Student: How does a small helical binder hold a surface that mixes exposed aromatic rings with positively charged side chains? The target is a carboxypeptidase-like regulatory domain-containing protein from Bacteroidota, and the binder has 79 residues.

Target: MKPVKQASFFFLFLFIFSFARGQYVQPERNDTTIIMSQLPFDTAAARAALGRGNSTIKGVAFTKPRSGDGSKSWSWKRIYANKAMVTLFPVTPYFLDFLELKKKKQNLQKLRYVYLSNEAYQFRLTAITNSNGEFTFPNMKPGRYYLETTVGQVVSGTVDVYAGHANTNYGNVNYYQQKNYSNDYYDLATKFVEIQKDGEVVEIKLK

Starting binder: MSISIYFALDKVLDELDDIYEAVYMALDKVKELEKKYGSKDKEVFEKIIKPLEELIEVIREAISFVEDLLEYFDYFEEE

Tutor: It has to cover nonpolar surface without stranding charged groups away from water or a partner. Here the target offers W74 and W76 in a loop, F192 on a strand, L96 and L99 on a helix, and several lysines and arginines. All the structures and outcomes we discuss are computed, not measured.

Student: The first variant combines F7R, R60W and F76Y. The binder's F7 lies against the target's F192, V193 and E194, R60 against W74, and F76 against L96 and L99. Are the replacements tolerated without loss of affinity?

Tutor: No, affinity is predicted to fall, and no reliable binding arrangement emerges. Putting a charge against F192 could be costly, but the three replacements cannot be separated. The starting design stays.

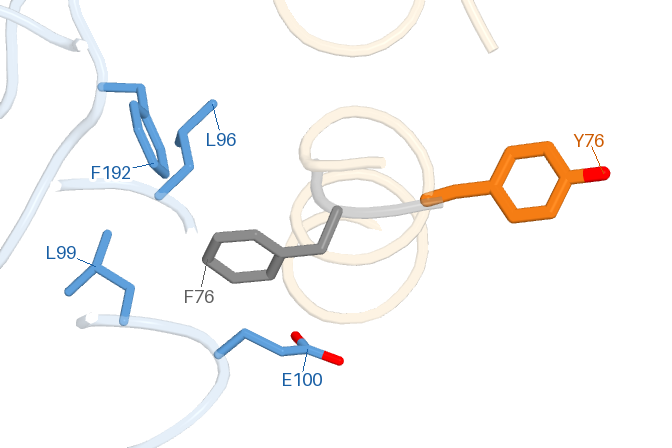
F76Y near the target's L96, L99, E100 and F192, with the old side chain gray, the new one orange and target residues blue. Each close-up shows one of several predicted models, with close polar atoms joined by dashes; only those that persist from model to model count as bonds in the text.

Student: The binder's E21 touches the target's W76 and forms a salt bridge with R78, while D28 hydrogen-bonds to W76. Is a variant with E21D and D28K worse at binding?

Tutor: Yes, it is predicted to be worse, and its placement is uncertain. Aspartate may be too short to do glutamate's job, and lysine cannot accept a hydrogen bond. Either could matter.

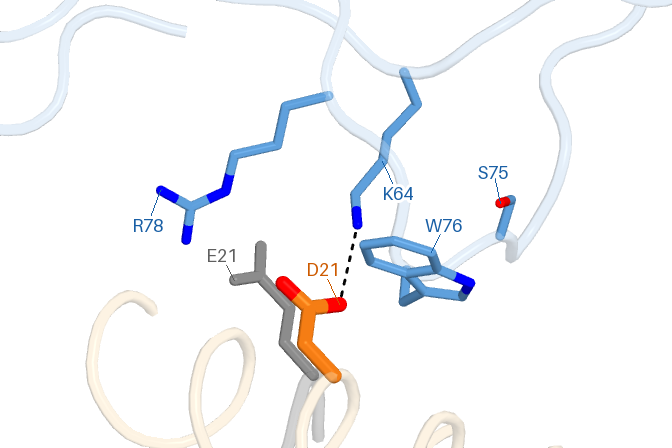
E21D with the target's K64, S75, W76 and R78.

Student: Do R60M and F76M help or hurt? They replace the arginine on the target's W74 and the ring on L96 and L99.

Tutor: Neither, by prediction, so they are not kept. M60 still rests on W74, suggesting that a long nonpolar chain can stand in for arginine's. M76 finds no lasting partner, and the binder's Y75 leaves F192, with little apparent net cost.

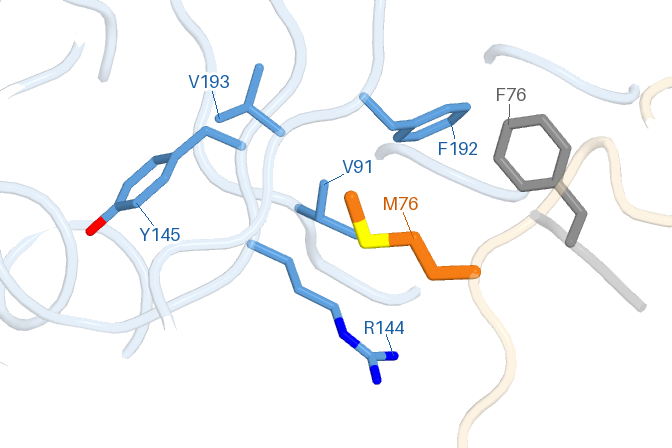
F76M, with the old binder overlaid on the new pose, near the target's V91, R144 and F192.

Student: D10, on the binder's first helix, pairs with the target's K191. Would D10E make a stronger or weaker binder?

Tutor: Predicted binding is comparable, and D10 stays. E10 only grazes K191 and F192, and the binder's I3 leaves R144. The salt bridge may be dispensable because the binder's D14 also pairs with K191.

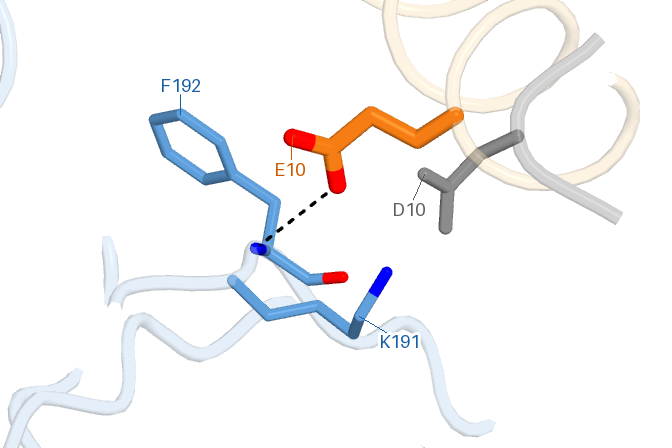
D10E beside the target's K191 and F192.

Student: Take F7M, Y24A and D74P together. F7 covers the target's F192 through E194, Y24 spans W74, S75 and W76, and the binder's loop residue D74 pairs with K103. Is this variant worse at binding?

Tutor: No, it is predicted to be far better, and becomes the best design so far. M7 keeps F192, A24 keeps W76, and P74 just brushes E100. Elsewhere, the binder's D14 gains a salt bridge to K207, E71 makes a backbone hydrogen bond with K103, and Y75 moves from L96 to L99. Less bulk may let the helix settle, or proline may stiffen the loop, but no replacement can take the credit alone.

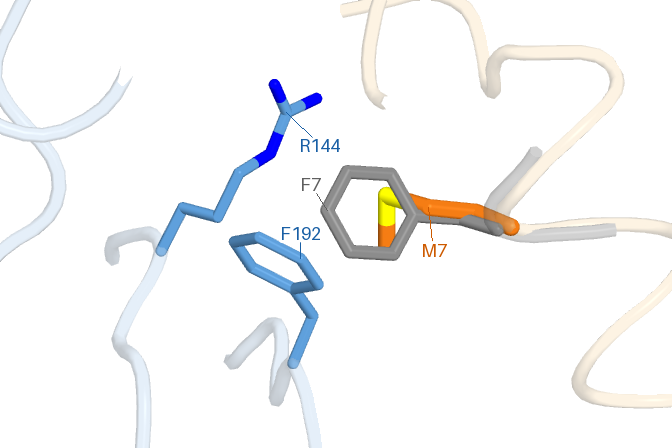
F7M, with the old binder overlaid on the new pose, beside the target's R144 and F192.

Student: The binder's Y20 and R60 both touch the target's W74, and Y20 also hydrogen-bonds to its backbone. Would you expect Y20I with R60F to help engagement?

Tutor: No, the pair is expected to hinder it. Both new side chains reach W74, but isoleucine cannot make that hydrogen bond. The E71 bond to K103 also goes, and Y75 returns from L99 to L96. Nonpolar contact alone may not be enough here.

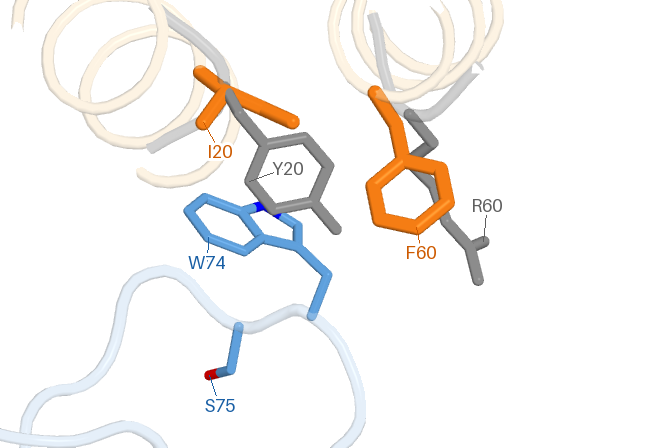
Y20I and R60F with the target's W74 and S75.

Student: A24 sits against the target's W76. Is A24V tolerated?

Tutor: No, predicted affinity drops. V24 still meets W76, while the binder's distant F76 loses a contact with F192. Valine's branched side chain suits a helix less well than alanine and may nudge the binder's position.

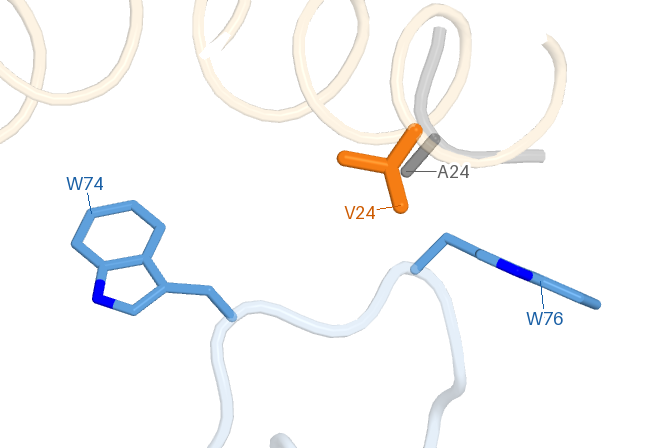
A24V beside the target's W74 and W76.

Student: Neither E53, on the binder's second helix, nor E78, near its end, holds on to the target. Is a variant with E53K and E78D worse than the best design so far?

Tutor: No, it is predicted to bind better, and both replacements carry forward. Neither new residue makes a lasting target contact, so the contacts do not explain the gain.

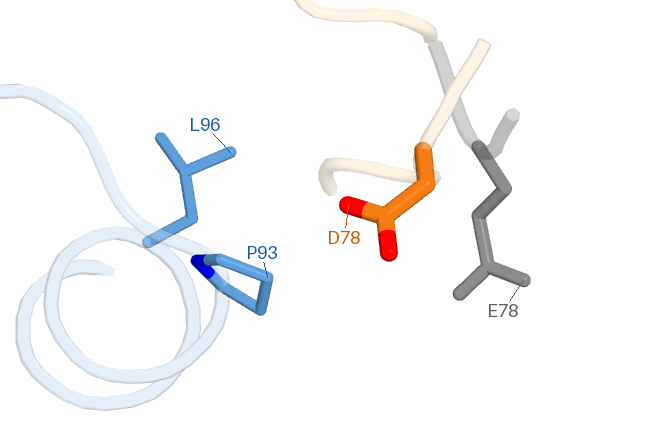
E78D, with the old binder overlaid on the new pose, near the target's P93 and L96.

Student: The binder's Y6 touches the target's F192, A24 touches W76, and L70 skims K103. Do Y6I, A24Y and L70D help or hurt?

Tutor: They hurt predicted binding. I6 keeps F192, D70 still only skims K103, and Y24 again spans W74, S75 and W76. That wider coverage does not ensure a better design, though losing a ring at 6 or a nonpolar helix residue at 70 could also be responsible.

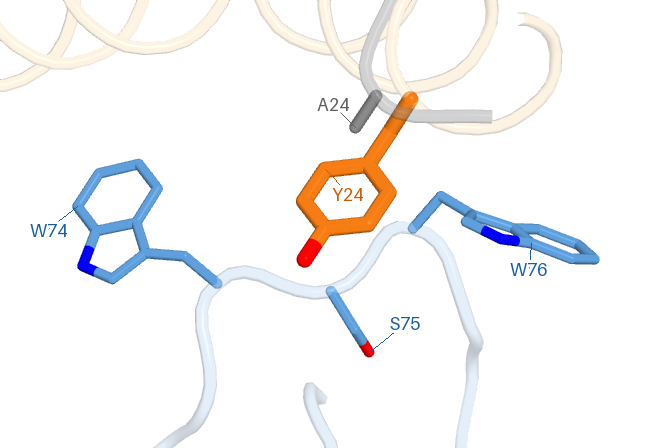
A24Y with the target's W74, S75 and W76.

Student: M25, on the first helix, lies against the target's W76. Would M25Y give a stronger or weaker binder?

Tutor: Stronger, in the prediction, making this the best design so far. Y25 has the same partner, and its flat, rigid ring probably fits the tryptophan better than flexible methionine does.

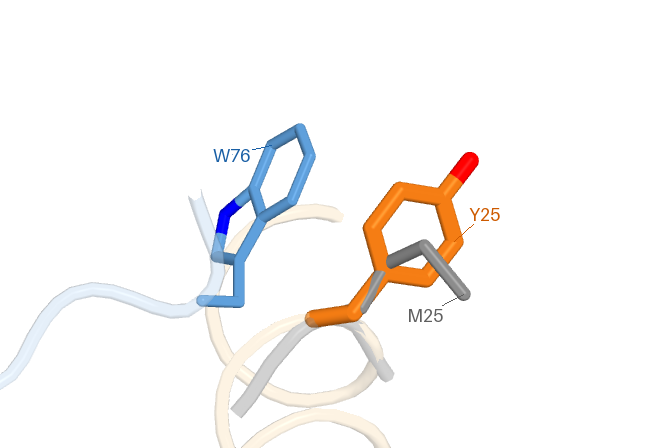
M25Y beside the target's W76.

Student: E21 now bridges to the target's K64 and R78 while touching W76. Is the E21W variant worse at binding?

Tutor: Yes, the predictions make it far worse. W21 touches W76 and hydrogen-bonds to its backbone, but cannot form salt bridges. The binder also loses D18's bridge to R78, D28's bond to W76 and Y75's contact with K103. This spot seems to need an acid, and the earlier aspartate variant hints that reach matters too.

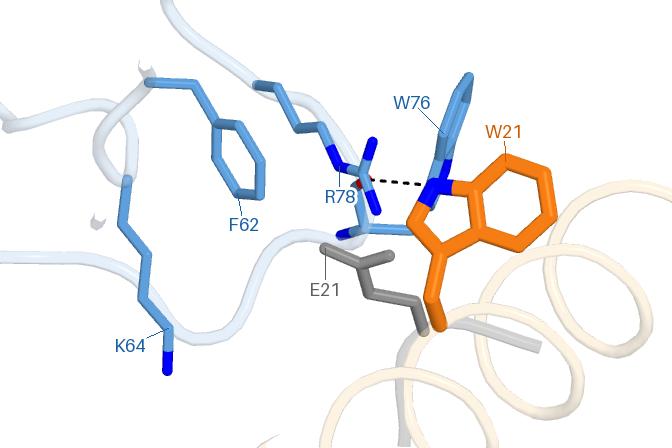
E21W among the target's F62, K64, W76 and R78.

Student: On the second helix, K42 has no steady target partner and R60 leans on W74. Would you expect K42P with R60D to help?

Tutor: No, predicted engagement is far poorer. Neither new residue holds the target, and the binder shifts. Its I3, S4 and M7 lose F192, R144 and V193 respectively, while A24 gains W74, E71 gains a salt bridge to K103, and F76 gains L96. Aspartate seems too short and polar to cover W74, and proline may disturb the helix.

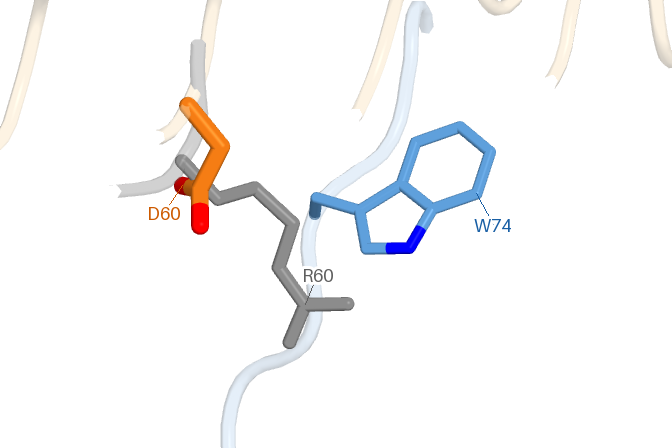
R60D near the target's W74.

Student: Y25 rests on the target's W76, and the binder's E57 has no regular target contact. Are Y25R and E57D tolerated?

Tutor: No, computed affinity declines. R25 still reaches W76, D57 stays out of contact, and the binder's E77 loses L96. Arginine may be a poorer match than tyrosine, especially on a positively charged target, but aspartate could also weaken the second helix.

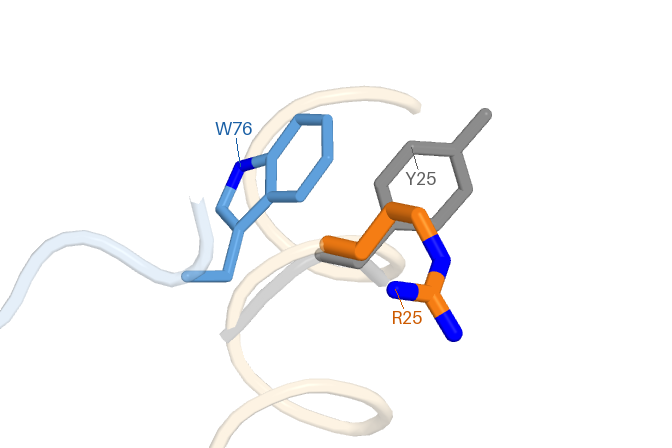
Y25R beside the target's W76.

Student: The binder's S4 hydrogen-bonds to the target's R144, and Y20 holds W74 by its ring and a bond to the backbone. Is a variant with S4N and Y20R worse?

Tutor: Yes, it is predicted to bind less well. N4 keeps the R144 bond, and R20 touches W74 and bonds to the backbone of W74 and S75. But its positive charge sits near the target's K64, and the salt bridges from E21 to K64, D18 to R78 and D14 to K207 disappear. Repulsion is a plausible cause, though S4N may contribute.

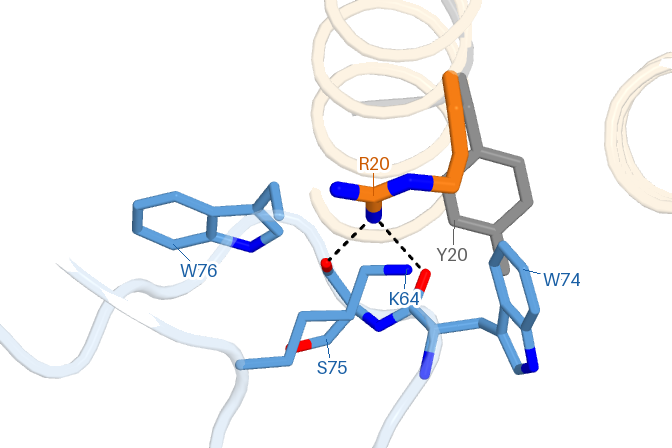
Y20R with the target's K64, W74, S75 and W76.

Student: V44, on the second helix, makes no lasting contact with the target. Does V44L help or hurt?

Tutor: Neither, as modelled, so V44 stays. L44 also stays clear of the target. The binder's F76 gains V91, L96 and R144, while I3 and Y6 lose F192 and S4 loses R144, changes that may offset each other.

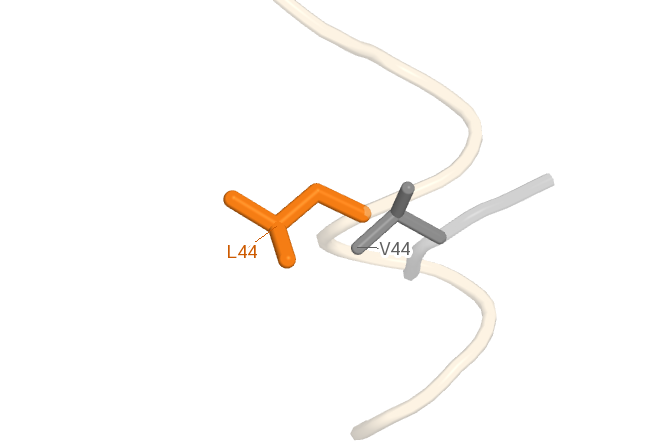
V44L, with no target residue close enough to be drawn.

Student: R60 covers the target's W74, and E71 makes a backbone hydrogen bond with K103. Would R60D with E71G give a stronger or weaker binder?

Tutor: Weaker, by prediction. D60 again lets go of W74, as does the binder's I63. G71 scarcely meets K103, and Y75 loses it. Both variants with aspartate at 60 fare worse, which fits a cost for uncovering W74, though each also has a replacement that could unsettle the helix.

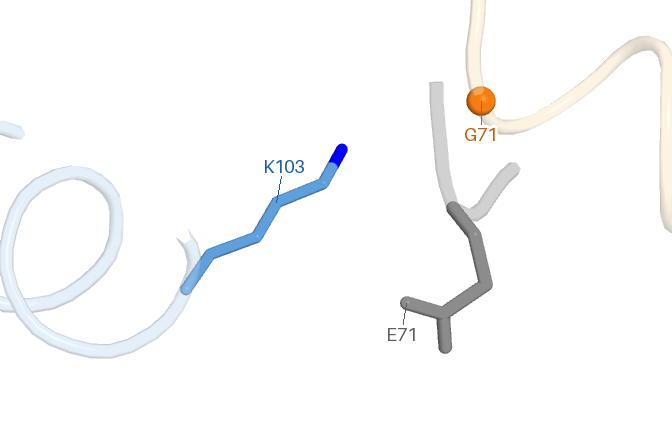
E71G beside the target's K103.

Student: Which design is best overall?

Tutor: The one carrying F7M, Y24A, M25Y, E53K, D74P and E78D. It is predicted to bind far better than the start, with a confidently modelled interface.

Final binder: MSISIYMALDKVLDELDDIYEAVAYALDKVKELEKKYGSKDKEVFEKIIKPLKELIEVIREAISFVEDLLEYFPYFEDE

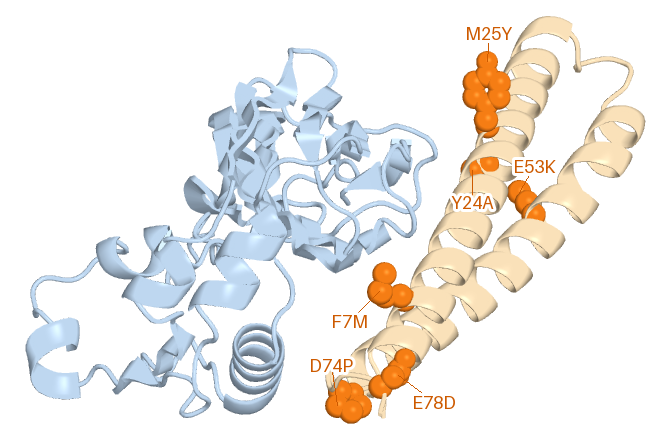
The whole final complex, with the target pale blue, the binder pale orange and side chains that differ from the start as orange spheres.

Student: What does this target want from a binder?

Tutor: The predictions favor a first helix with acids at 14, 17, 18 and 21 facing the target's K64, R78, K191, K205 and K207. Glutamate at 21 has the clearest support, while the salt bridge from 10 seems optional.

Around the target's W76, they favor alanine at binder position 24, tyrosine at 25 and a hydrogen-bond acceptor at 28. For W74, they favor tyrosine at 20, isoleucine at 63 and a long chain such as arginine or methionine at 60. The binder's I3, Y6, M7 and Y75 cover F192, with Y75 also reaching L96, L99 and K103 beside proline at 74. Many of these preferences rest on combined replacements or on contacts alone.

The predictions argue against tryptophan at 21 and valine at 24 and, less directly, against positive charge near K64 and aspartate at 60.